# Designing a nanobody against photosystem I subunit IV

The target is photosystem I reaction center subunit IV from Trieres chinensis.

Target sequence: MISRGSKVRILRKESYWFNQVGTIATIDQSGIRYPAVVRFENVNYSGTNTNNFALEELIEVSEVETKSKEA

Starting nanobody, numbered sequentially along the chain: EVQLLESGGGEVQPGGSLRLSCAASGFAVSSSYMSWYRQAPGKQREWVSVITSDGIILYAESVKGRFTISRDNAKNTLYLQMSSLRAEDTAVYYCAKIQLLSGSSQKTYWGQGTLVTVKP

Here is the predicted structure of the unmutated complex.
């Protein structure tokens, strides 16, 4: 399942990050079209390292290890 | 109801080949996001490959060039052809169907898994 901290691969063919791995920063719950904010280690042509995606545009590539603030 | 049944696992020598099958029922493989994952002993489950409903196919770097995902829509079956197998490919392999739910959430349906053992 995809949640904050999940490693995801990008399935949007038009994206600069297509077929690259990013990390879910947050998932907006307000009903917007692209609720998943994904952070990448590299920047795009505009110097941005995040973008918003729909969940069908993402595939989880590893399970999220749950971390508490104290662990 | 969604059901996924993997088969085709077994023991194989390094460099060998296996074809895994995932017989699906309760939904159409052709209209779904279908994926293979694997879990080696003592490790987290990791993504192997995906085929989307519109035909996008992607692989994890560790298997690219050696594994091929495909589907047979008439048989409603997902396949993973594995070649040039290595000891690090030893894992339980899971078929997965990924479904979007309302409220910006996903549900993943898992098969029970099929064991692939690559003998050293």
């Amino acid at each position: 399942m995809i949640s904050r901290g999940s490693k995801v691969r990008i399935l949007r063919k038009e994206s600069y990050w297509f077929n690259q791995v990013g990390t879910i920063a947050t998932i907006d719950q307000s009903g917007i079209r692209y609720p998943a904010v994904v952070r990448f280690e590299n920047v795009n042509y505009s110097g941005t390292n995040t973008n918003n995606f729909a969940l069908e545009e993402l595939i989880e590539v590893s399970e999220v290890e749950t971390k508490s603030k104290e662990a | 109801e969604v059901q996924l049944l993997e088969s085709g696992g077994g023991e194989v020598q390094p460099g060998g080949s296996l074809r895994l099958s995932c017989a699906a029922s309760g939904f159409a493989v052709s209209s779904s996001y279908m994926s293979w994952y694997r879990q080696a002993p003592g490790k987290q489950r990791e993504w192997v490959s995906v085929i989307t409903s519109d035909g996008i196919i992607l692989y994890a770097e560790s298997v690219k060039g050696r594994f091929t995902i495909s589907r047979d829509n008439a048989k409603n079956t997902l396949y993973l052809q594995m070649s040039s197998l290595r000891a690090e490919d030893t894992a339980v392999y899971y078929c997965a169907k990924i479904q979007l739910l309302s409220g910006s959430s996903q549900k993943t349906y898992w098969g029970q898994g099929t064991l692939v053992t690559v003998k050293p």

Every structure and binding outcome here is computed rather than measured.

## The binding loops and their surroundings

Problem: Binder Y33 in CDR1 touches target L11 and E56 and hydrogen-bonds to the E56 backbone. Binder Q106 in CDR3 touches target I2 and hydrogen-bonds to the target L55 backbone. What does Y33->S/Q106->Y do?

Solution: Predicted binding is about the same, so the starting design remains the baseline. S33 makes no lasting contact, while Y106 lies against target I2 and L55. The ring's packing may offset what the small serine gives up.

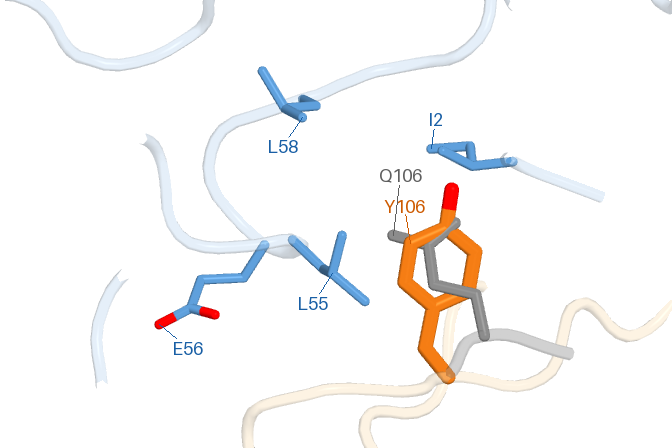
Q106->Y beside target I2, L55, E56 and L58, with the old side chain gray, the new one orange and target residues blue. Here and below, any dashes link polar atoms that lie close in one sampled model; the description keeps to bonds found in a majority of the models.

Problem: Binder Y59 in CDR2 only grazes target R9, and binder T108 in CDR3 has no regular partner. How does Y59->E/T108->L fare?

Solution: Predicted affinity is lower, and the variant cannot be placed reliably on the target. The sparse original contacts do not explain why.

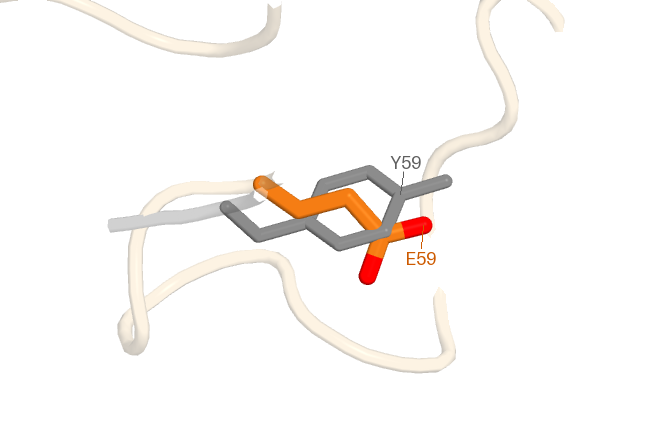
Y59->E, with no target residue near enough to draw.

Problem: What if Q106->R alone replaces the glutamine that meets target I2 and the L55 backbone?

Solution: The swap is predicted to impair binding, though with some doubt. No dependable complex emerges to show what the longer, charged side chain does.

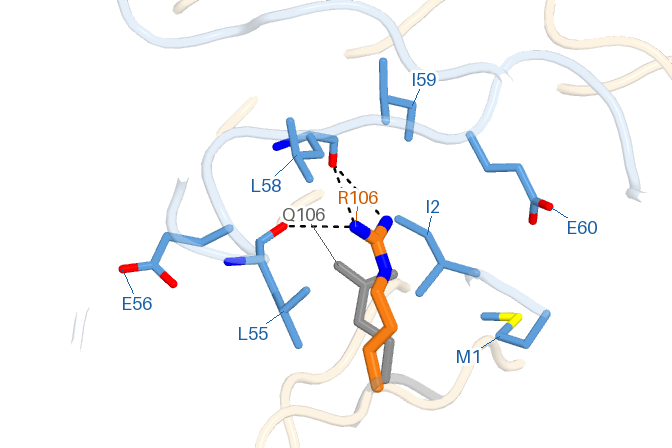
Q106->R near target I2, L55, L58 and E60.

Problem: Binder S35 in CDR1 brushes target I59, while binder L58 in CDR2 rests on target R9, L11, F18 and N19. What follows from S35->W/L58->Q?

Solution: Computed binding goes down sharply, and the binding mode is uncertain. Tryptophan may crowd target I59, or polar glutamine may suit the greasy target L11 and F18 poorly.

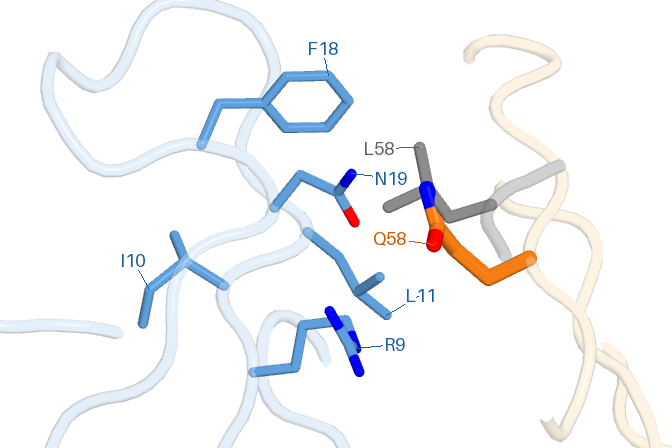
Binder L58->Q beside target R9, L11, F18 and N19.

Problem: L58->N/Q106->D changes that same binder leucine and the glutamine facing target I2 and L55. Which way does binding move?

Solution: Predicted binding is much weaker, with no trustworthy arrangement of the chains. Asparagine may sacrifice nonpolar packing, and charged aspartate cannot donate a hydrogen bond as glutamine can; either could be responsible.

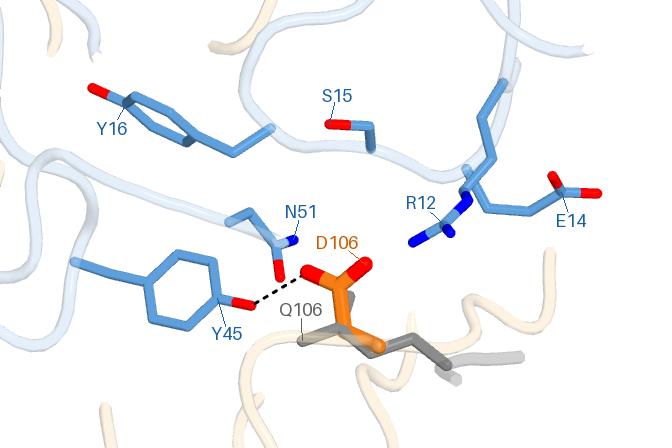
Q106->D near target R12, E14, Y16 and Y45, with the old binder overlaid on the new pose.

## Around target L11 and I59

Problem: Binder V50 in CDR2 sits against target I59. What does one extra carbon, V50->I, do?

Solution: It is predicted to be tolerated, leaving the baseline unchanged. I50 reaches both target L11 and I59, but binder Y33 loses L11 and binder I98 loses I59. Packing seems merely to be redistributed.

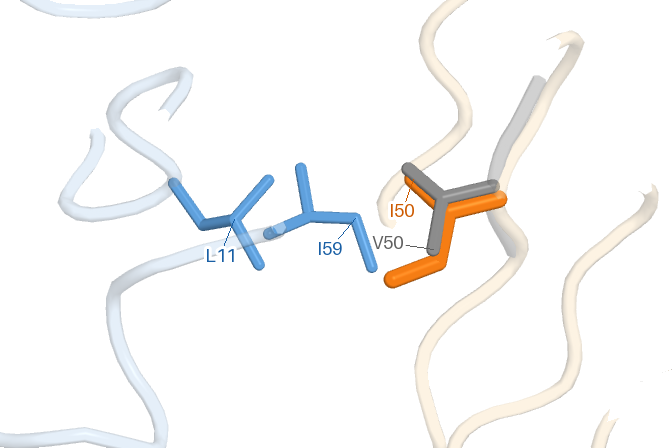
V50->I with target L11 and I59.

Problem: Binder S35 lies just within reach of target I59. What happens with S35->Y alone?

Solution: This swap is predicted to be severely damaging. The variant finds no convincing position, plausibly because there is too little room here for an aromatic ring.

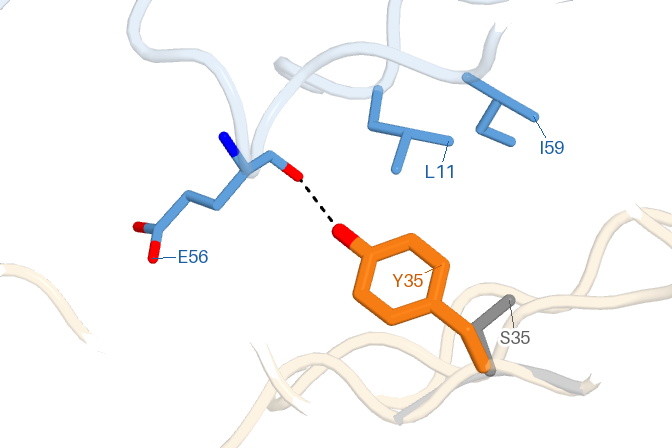
S35->Y near target L11, E56 and I59, with the old binder overlaid on the new pose.

Problem: Binder L58 covers the patch around target F18, and binder I98 in CDR3 touches target I59. How does L58->H/I98->Y compare?

Solution: Predicted affinity is far lower, and the geometry is unresolved. Both swaps put flat, more polar rings where branched hydrocarbons sat, which may spoil the fit at either site.

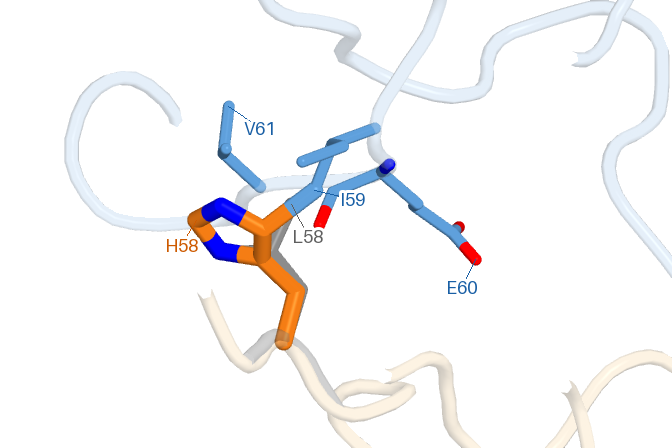
Binder L58->H near target I59, E60 and V61, with the old binder overlaid on the new pose.

## CDR3 and the surface around target L55

Problem: Binder Y33 meets target L11 and E56, binder L58 the target F18 patch, and binder S104 target P35. What comes of Y33->R/L58->V/S104->I?

Solution: Computed binding goes down, with no reliable pose to inspect. Valine might be too short for its patch, but the other swaps could equally contribute.

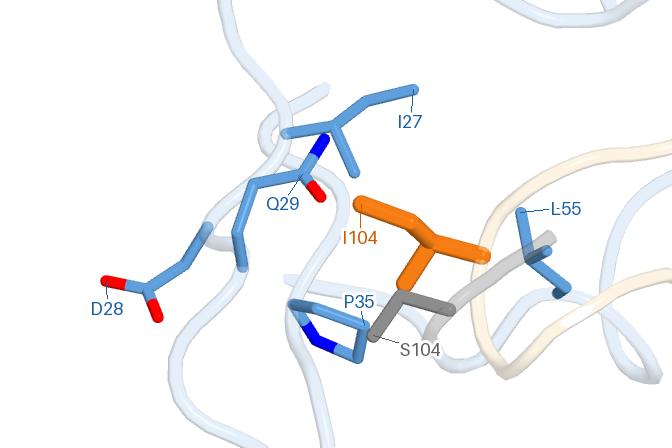
S104->I near target I27, Q29, P35 and L55.

Problem: Binder D54 in CDR2 and K107 in CDR3 lack steady partners, whereas Q106 meets target I2 and L55. What about D54->T/Q106->R/K107->R?

Solution: The combination is predicted to impair binding greatly. Its placement is uncertain, so contacts cannot account for the size of the loss.

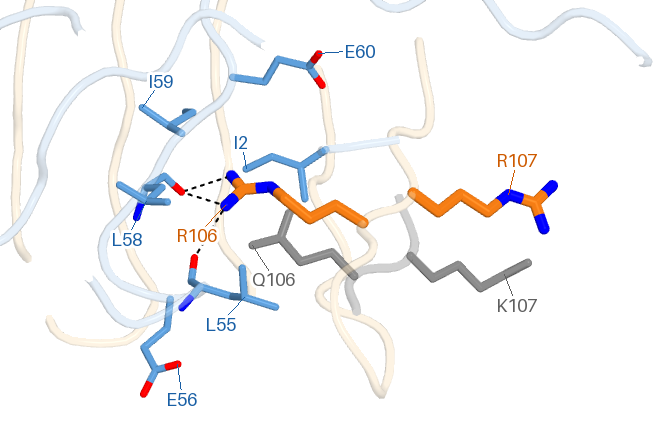
Q106->R/K107->R near target I2, L55, E56 and E60.

Problem: With binder S104 on target P35 and binder Q106 on target I2 and L55, what does S104->R/Q106->V bring?

Solution: Predicted binding is probably weaker. R104 lies against target R33, bringing positive charges together. V106 touches target L55 without the hydrogen bond, and binder Y33 lets go of target E56. Repulsion and lost bonds may both count.

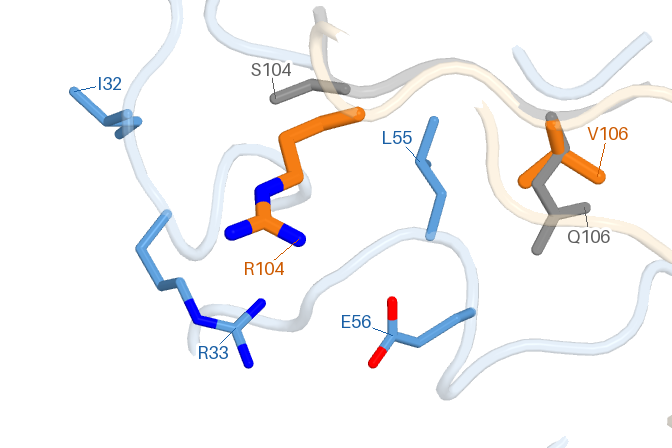
S104->R/Q106->V near target I32, R33, L55 and E56, with the old binder overlaid on the new pose.

Problem: Binder I98 contacts target I59, and binder L100 contacts target L55 and E56. Does I98->F/L100->N change the picture?

Solution: Predicted affinity holds about level, and the starting design is still the baseline. F98 keeps target I59, and N100 hydrogen-bonds to target E56. That bond may balance losses elsewhere, including binder Y33's bond to the E56 backbone.

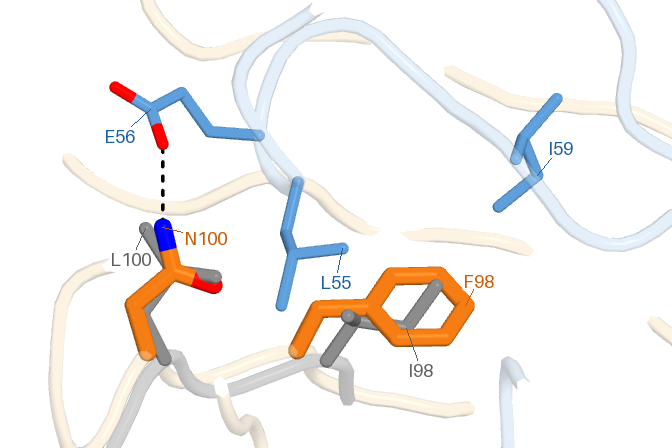
I98->F/L100->N with target L55, E56 and I59.

Problem: Binder G103 has no persistent contact, while Q106 meets target I2 and the L55 backbone. What results from G103->T/Q106->R?

Solution: Predicted binding is stronger, and this variant becomes the baseline. R106 touches target I2 and L55 and hydrogen-bonds to the backbones of target L55 and L58. T103 skims target G31, I32, P35 and L55. Since arginine alone looked unfavorable, threonine, less flexible than glycine, may steady the loop so those bonds can form.

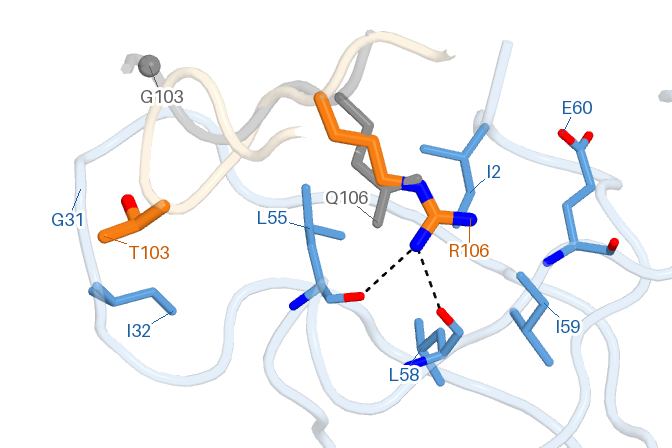
G103->T/Q106->R with target I2, G31, I32, L55 and L58.

Problem: Binder Y33 meets target L11 and E56, binder I56 in CDR2 meets target K13 and F18, and R106 bonds to the target backbone. Where does Y33->L/I56->V/R106->Y lead?

Solution: The set is predicted to be advantageous and becomes the baseline. L33 and V56 keep their predecessors' partners, minus the bond to target E56. Y106 touches target I2 and L55 and bonds to the I2 backbone, while binder T103 bonds to the target I32 backbone. This variant alone cannot assign the credit.

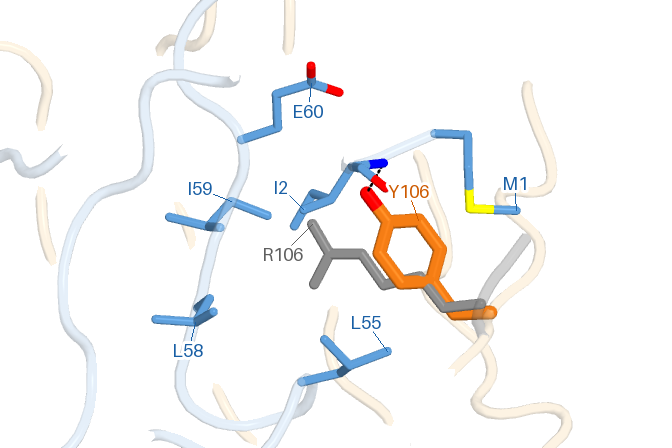
R106->Y beside target M1, I2, L55 and L58.

Problem: Binder Y106 now engages target I2 and L55. What does the reversal Y106->R do?

Solution: Computed binding goes up, making this the baseline. Arginine regains the backbone bonds to target L55 and L58, which apparently outweigh the lost bonds to target I2 and I32. The preceding gain therefore seems to come from Y33->L, I56->V or both.

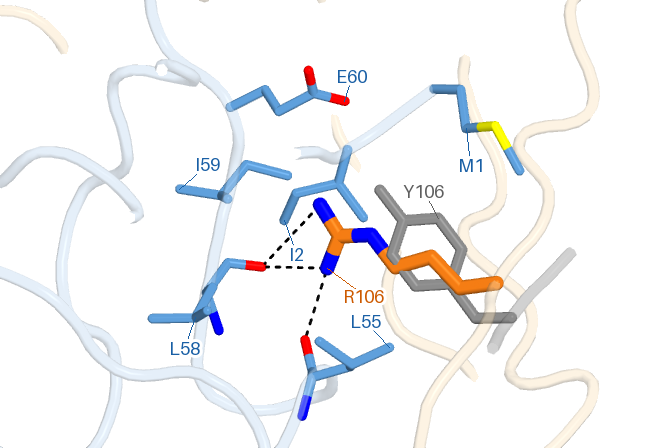
Y106->R beside target M1, I2, L55 and L58.

## CDR2 and the surface around target F18

Problem: Binder V50 now touches target L11 and I59, and binder V56 touches target K13 and F18. How does V50->Y/V56->Y do?

Solution: Predicted binding is far weaker, with no credible docked structure. At least one site probably lacks room for tyrosine.

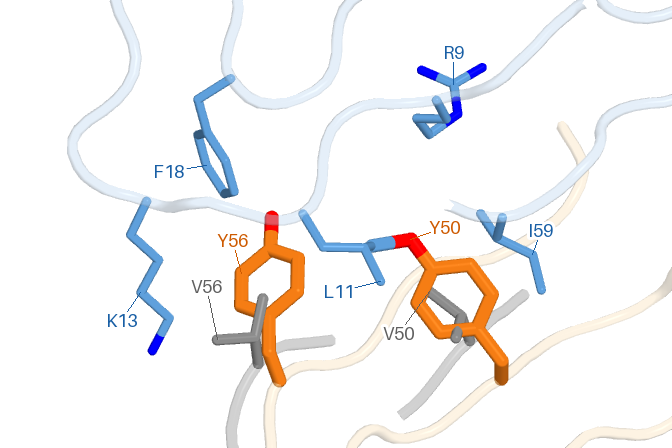
V50->Y/V56->Y near target L11, K13, F18 and I59.

Problem: Binder D54 and K107 still lack steady partners, and V56 rests on target K13 and F18. What is the effect of D54->T/V56->I/K107->R?

Solution: Computed binding hardly moves, and the baseline stays. I56 keeps target F18, while T54 and R107 remain unengaged. Binder W47 loses its backbone bond to target V61 as binder E46 gains contact with target S62, perhaps an even trade.

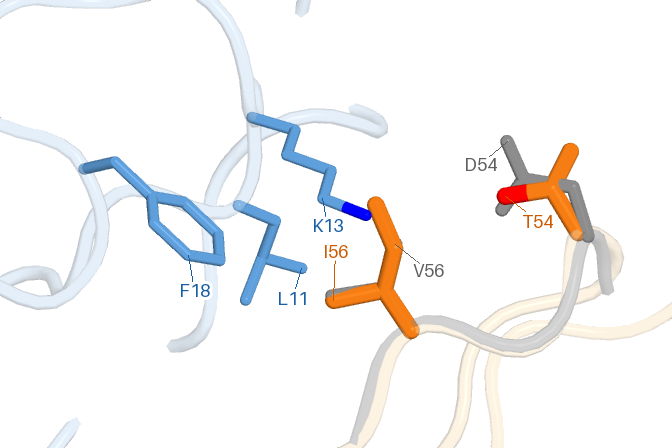
D54->T/V56->I near target L11, K13 and F18.

Problem: Binder L58 now sits on target F18 and N19, and binder T103 skims target G31, I32, P35 and L55. What does L58->F/T103->S yield?

Solution: Predicted affinity is much lower. F58 touches target L11 and F18 but not N19, binder L33 loses target L11, and binder V56 loses target K13. Since S103 keeps the same light contacts, the ring may be displacing its neighbors, though neither swap is tested alone.

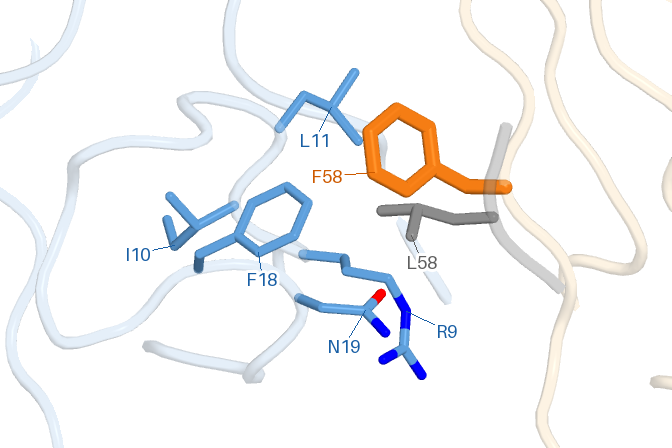
Binder L58->F beside target R9, L11, F18 and N19.

## The whole interface

The best design carries Y33->L/I56->V/G103->T/Q106->R. Its interface is confidently modelled, and its predicted binding is far stronger than at the start.

Final sequence: EVQLLESGGGEVQPGGSLRLSCAASGFAVSSSLMSWYRQAPGKQREWVSVITSDGVILYAESVKGRFTISRDNAKNTLYLQMSSLRAEDTAVYYCAKIQLLSTSSRKTYWGQGTLVTVKP

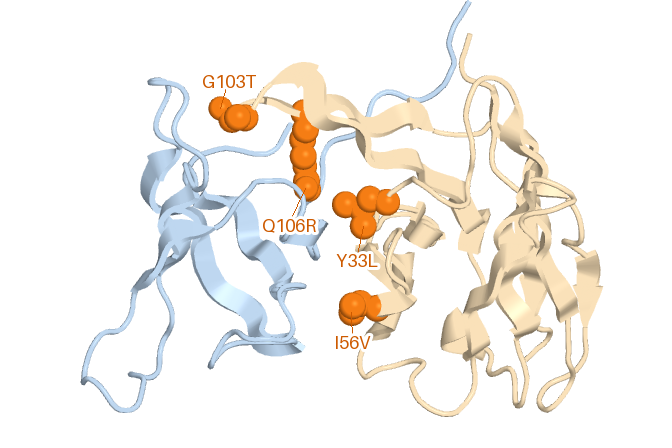
The final complex, with the target pale blue, the binder pale orange and the changed side chains as orange spheres.

The predictions favor modest aliphatic side chains over target L11, F18 and I59: binder L33, V50, V56, L58 and I98, with isoleucine tolerated at 50. Framework Y37 and W47, never swapped, hydrogen-bond to the backbone of target E60 and V61. In CDR3 the predictions favor arginine at 106, bonding to the backbone of target L55 and L58, together with threonine at 103. Nearby, binder L100 covers target L55 and E56, and binder S104 bonds to target Q29.

They argue against large rings at binder 35, paired tyrosines at 50 and 56 and, tentatively, a positive charge at 104 beside target R33. Binder L58 is best kept: every variant replacing it has weaker predicted binding, although each carries other swaps too.